# Mutations at the interface between a nanobody and RelE

The target was the addiction module toxin RelE from Bacteroidales, and the binder was a nanobody (VHH).

Target sequence: MSKKVKIEPVRSSESASLYTIIFEDGDMSEFAKFLNRFKDNGKLQRDYQLILYALQKILENGVQERYFRPEGKYADRVCALPIDSGKLRLYCLRISDKILILGNGGIKQTKTYNENQELNGYVMDLQKFDALLKAAEKEGSIIVEETVLNGITDKTFEL

Starting nanobody sequence: EVQLVESGGGVVQPGGSLRLSCAASGSIFSNSIMAWYRQAPGKQRELVALILPLGLTDSADSVKGRFTISRVNAKDTVYLQMNSLRPEDTALYYCYMFDFSNSDYGDYWGQGTLVTVSS

Residues are numbered sequentially along each chain, not by an antibody scheme. The site centred on a helical stretch of RelE from Q45 to E60, together with helical F31 and L35 and strand residues V10 and R11. The nanobody's CDR2 lay along the helical stretch, while CDR3 reached across to the strand. All structures and effects on binding were computed rather than measured, and may be mistaken.

## CDR3 and the middle of CDR2

The first mutant, F100W, was expected to be a stronger binder than the starting design. In CDR3, F100 had rested against RelE F31, L35, L52, L55 and L59. Tryptophan exchanged L35 for L18 and kept the others, suggesting that its larger ring filled this hydrophobic pocket better. The mutant became the parent, the design on which further mutations were made.

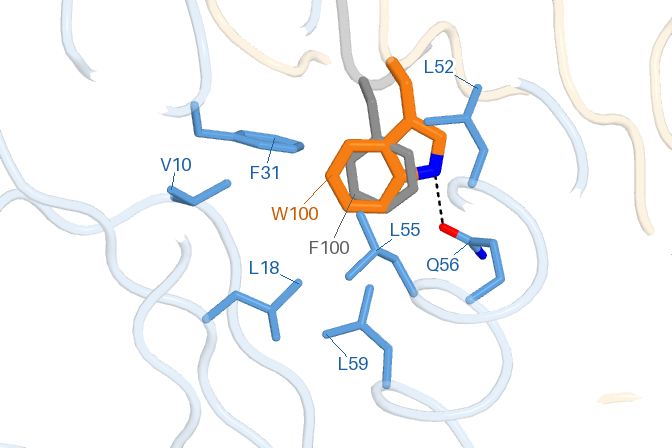
F100W beside RelE L18, F31, L52, L55 and L59, with the old side chain gray, the new one orange and target residues blue. Only one of the repeated predictions is pictured each time, with dashes for its possible hydrogen bonds; the text counts only contacts that most of the models share.

P53A, in CDR2, left predicted affinity essentially unchanged. Proline had lain against RelE Q49, which alanine only grazed, so that contact apparently contributed little. The parent kept P53.

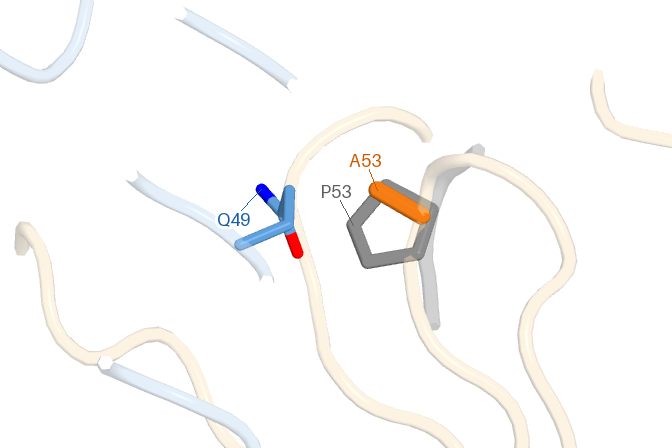
P53A next to RelE Q49.

The CDR3 mutation D107W made no appreciable difference to predicted affinity and was not retained. Tryptophan still touched RelE R11 but gave up the aspartate's salt bridge to it, while binder W100 gained contact with RelE L35. Either the salt bridge was worth little or the new packing offset its loss.

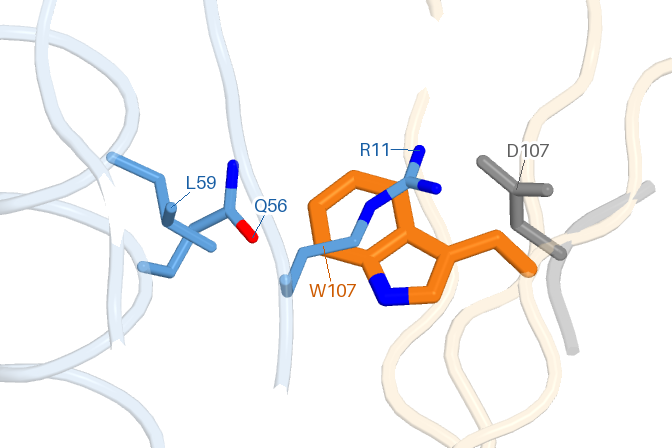
D107W with RelE R11, Q56 and L59.

With L54P/L56D in CDR2, predicted affinity decreased sharply. In the parent, L54 had leaned on RelE Q45 and Q49, and L56 had brushed RelE L50 and Y53. The mutant could not be placed reliably on the target. Proline may have distorted the loop, or aspartate may have brought charge too near a nonpolar surface, but the two effects could not be separated.

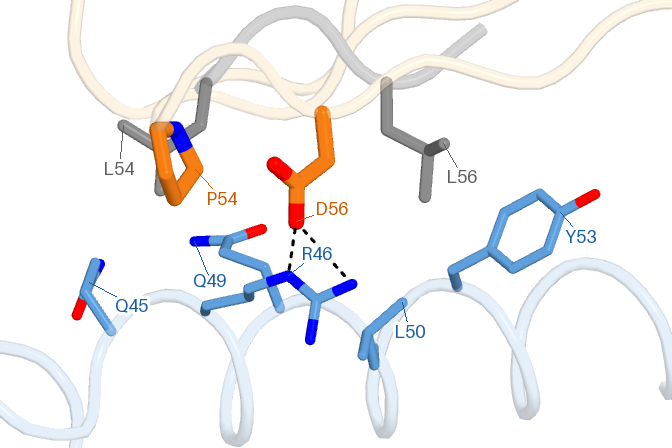
L54P/L56D with RelE Q45, R46, Q49, L50 and Y53.

W100A was expected to be a much weaker binder. It removed the ring that had contacted RelE L18, F31, L52, L55 and L59, and no dependable binding orientation emerged. A methyl group was presumably too small to anchor CDR3 in the pocket.

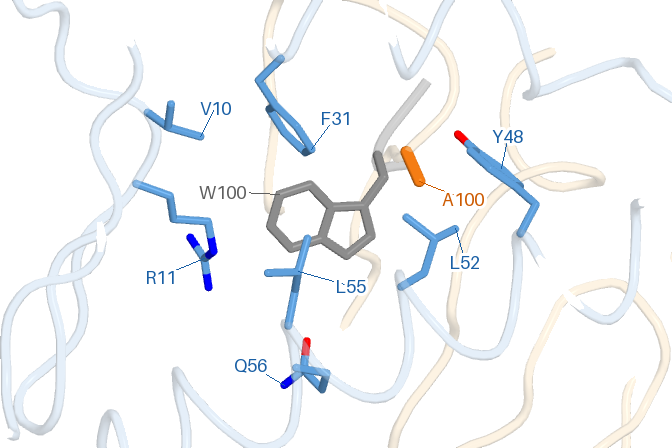
W100A among RelE F31, Y48, L52, L55 and Q56.

The double mutant W100A/Y105L also showed a large decrease in predicted affinity, and its position on the target was uncertain. Binder Y105, in CDR3, had touched RelE V10, F31 and L35. Leucine there did not compensate for the missing tryptophan, although its own effect remained unknown.

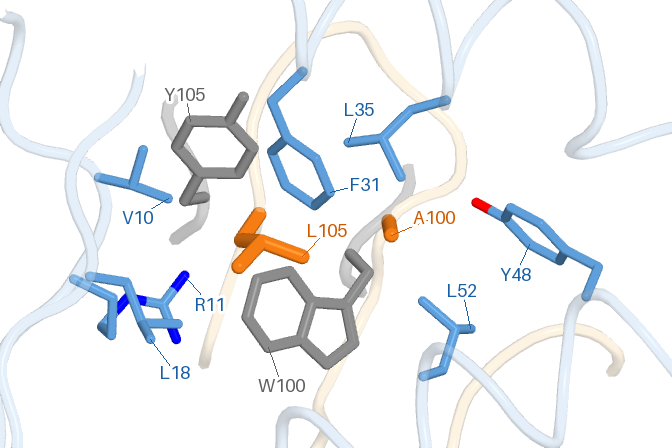
W100A/Y105L with RelE V10, L18, F31, L35 and L52.

## The helix face and the adjoining pocket

Predicted affinity increased greatly with L52M in the binder's CDR2. Leucine had contacted RelE Q49 and Y53, whereas methionine contacted RelE L52 and Y53. Its longer, unbranched side chain probably reached the hydrophobic part of the helix more easily. Although binder Y105 lost contact with RelE F31, this mutant became the parent, now carrying L52M/F100W.

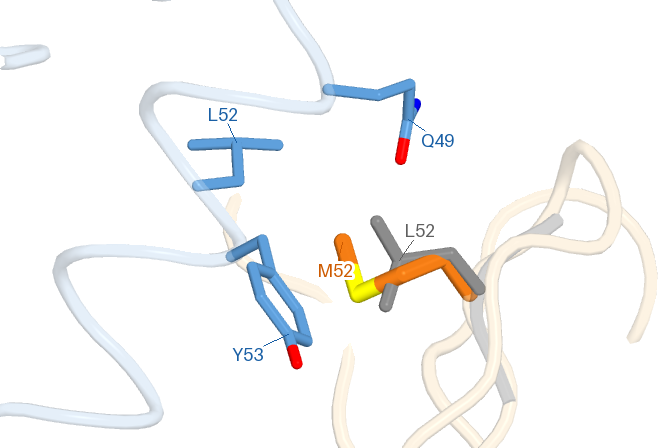
Binder mutation L52M beside RelE Q49, L52 and Y53.

On this parent, W100V caused a steep decrease in predicted affinity. Tryptophan had spanned RelE L18, F31, L52, L55, Q56 and L59, of which valine reached only L52. New contacts elsewhere, including a hydrogen bond from binder Y37 to RelE Q56, did not make up the difference. The pocket appeared to need bulk as well as hydrophobicity.

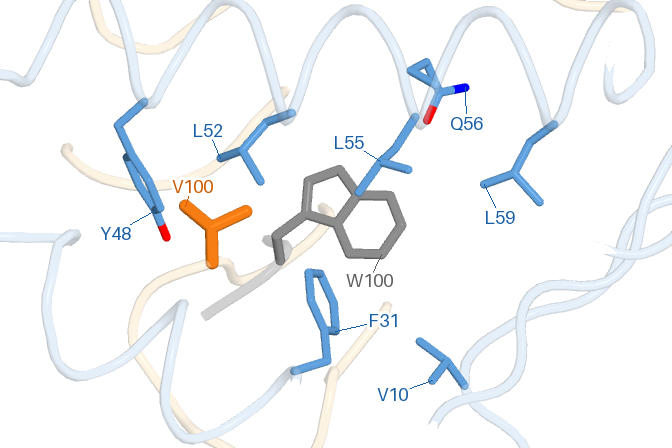
W100V among RelE F31, L52, L55, Q56 and L59.

The CDR2 mutant L50N was expected to bind far more weakly. Leucine had sat against RelE Y53, while asparagine made only a glancing contact with RelE E60. Binder L56 also lost its hold on Y53, and binder Y37 its hydrogen bond to E60. A small polar amide was probably a poor cover for the tyrosine ring.

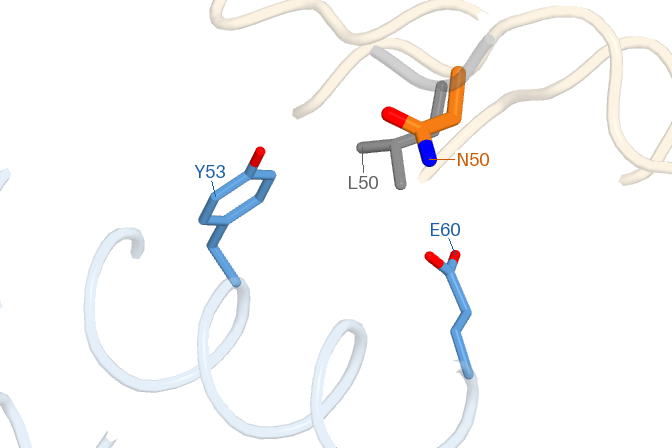
Binder mutation L50N with RelE Y53 and E60.

## CDR2 and its neighbouring loops

P53S/L56F decreased predicted affinity. Serine formed a hydrogen bond to RelE Q49, and phenylalanine met RelE R46, Q49 and L50 in place of Y53, which leucine had touched. Binder W100 also lost contact with RelE Q56. The new interactions may have been worth less than the packing they replaced, though neither mutation was tested alone.

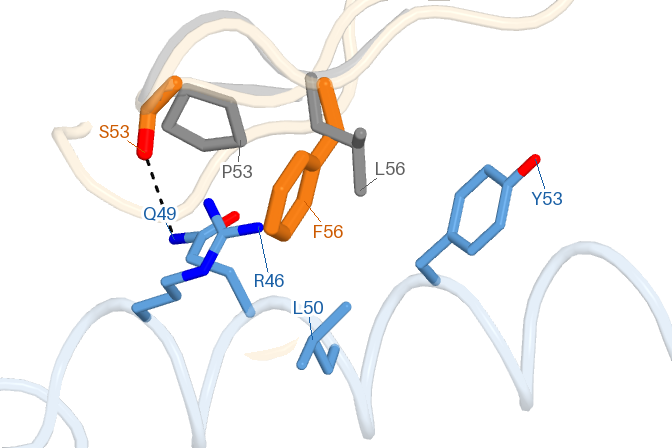
P53S/L56F with RelE R46, Q49, L50 and Y53.

A weaker binder was also expected from I33N/P53N. In CDR1, I33 had rested on RelE Q56, and in CDR2, P53 on RelE Q49, but both asparagines merely skimmed the target. Binder Y96 and F98 lost their contacts with RelE R11, and new framework hydrogen bonds to RelE Q56 and E14 did not compensate. The earlier tolerance of P53A pointed tentatively to the loss of nonpolar I33, although asparagine at position 53 need not behave like alanine.

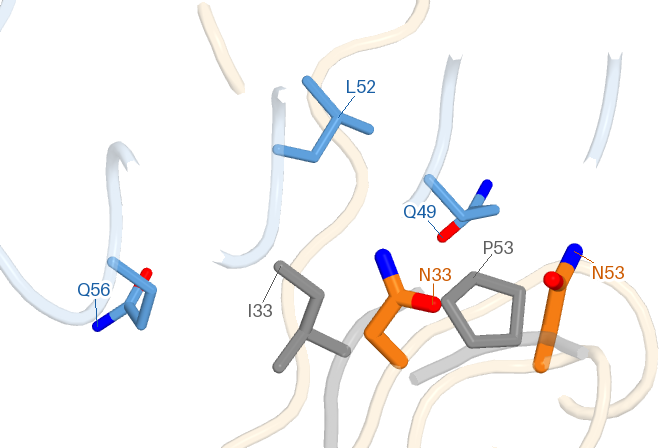
I33N/P53N with RelE Q49, L52 and Q56.

For L54Y/L56I, predicted affinity was lower than the parent's. Tyrosine kept the contacts with RelE Q45 and Q49, and isoleucine kept RelE Y53 while adding RelE L50. Apart from a lost hydrogen bond between binder Y37 and RelE E60, the contacts offered little explanation.

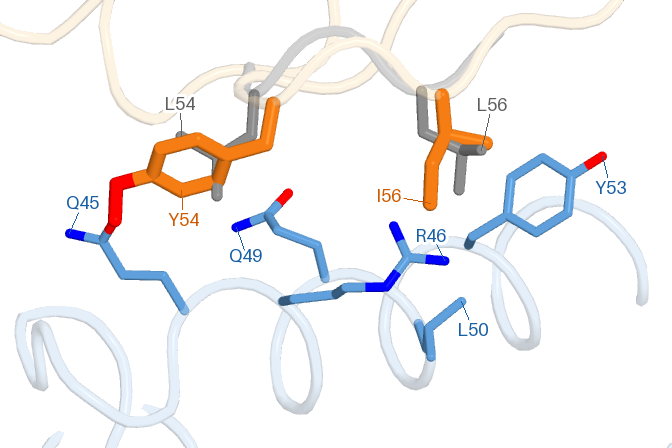
L54Y/L56I with RelE Q45, R46, Q49, L50 and Y53.

L50F/T57N, both in CDR2, increased predicted affinity. Phenylalanine kept leucine's contact with RelE Y53 and extended to Q56 and K57, while binder residue 57 hardly met Y53 before or after. RelE Q49 gained a contact with binder M52 and a backbone hydrogen bond with binder L54, although the bond from binder Y37 to RelE E60 was again lost. Broader aromatic packing was the likelier cause, but the mutations were not tested separately. Both were carried into the new parent.

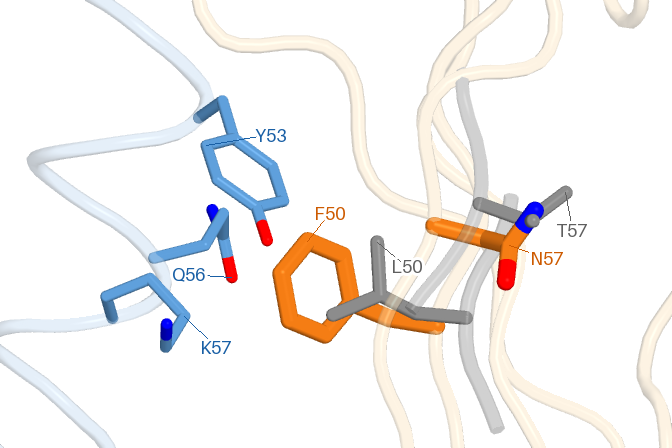
L50F/T57N beside RelE Y53, Q56 and K57.

The I33P/L54F mutant was expected to be a far weaker binder. Proline lost the contact with RelE Q56 and found no stable replacement. Phenylalanine still touched RelE Q45 and Q49, but the R46 contact and the backbone hydrogen bond to Q49 disappeared. Binder W100 also lost RelE L18 and L59, suggesting that the pair disturbed the seating of the nanobody beyond the mutated sites.

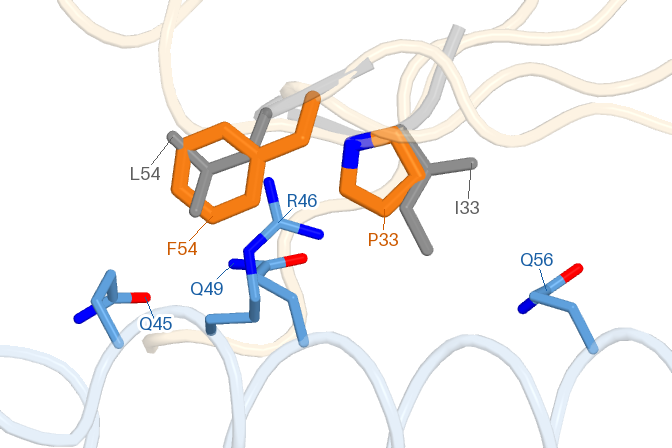
I33P/L54F with RelE Q45, R46, Q49 and Q56.

Predicted affinity fell steeply with F50L/W100A. The pair removed one ring from RelE Y53, Q56 and K57 and another from the hydrophobic pocket, leaving no trustworthy model of the complex. This was consistent with W100A alone, so the cost of restoring leucine at position 50 could not be judged.

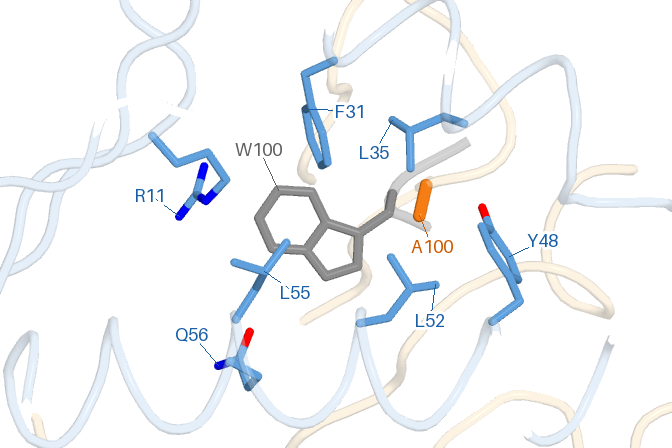
W100A with RelE R11, F31, L35, Y48, L52, L55 and Q56.

## The whole interface

The best design carried L50F/L52M/T57N/F100W. It was expected to be a much stronger binder than the starting nanobody, and its interface was modelled with confidence.

Final nanobody sequence: EVQLVESGGGVVQPGGSLRLSCAASGSIFSNSIMAWYRQAPGKQRELVAFIMPLGLNDSADSVKGRFTISRVNAKDTVYLQMNSLRPEDTALYYCYMFDWSNSDYGDYWGQGTLVTVSS

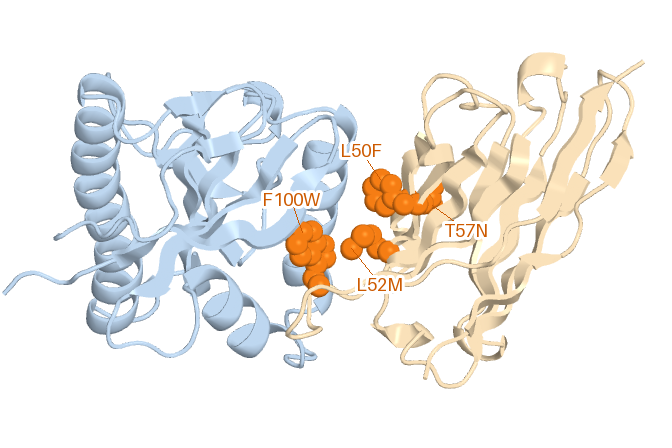
The final complex, with RelE pale blue, the nanobody pale orange and side chains that differ from the start as orange spheres.

The predictions favored a large aromatic side chain at binder position 100, preferably tryptophan, in the pocket lined by RelE L18, F31, L52, L55 and L59. They also favored nonpolar cover around RelE Y53, supplied by methionine at binder position 52 and a hydrophobic residue at 50, where phenylalanine did best in combination with N57. Binder I33, L54 and L56 were best left in place, although they were changed only in double mutants. Alanine at 53 and tryptophan at 107 were tolerated without predicted gain.

The clearest choices to avoid were a small side chain at 100 and a small polar one at 50, and the pairs that put proline at 33 or 54 were also strongly disfavored. In these models, new hydrogen bonds did not make up for lost hydrophobic packing.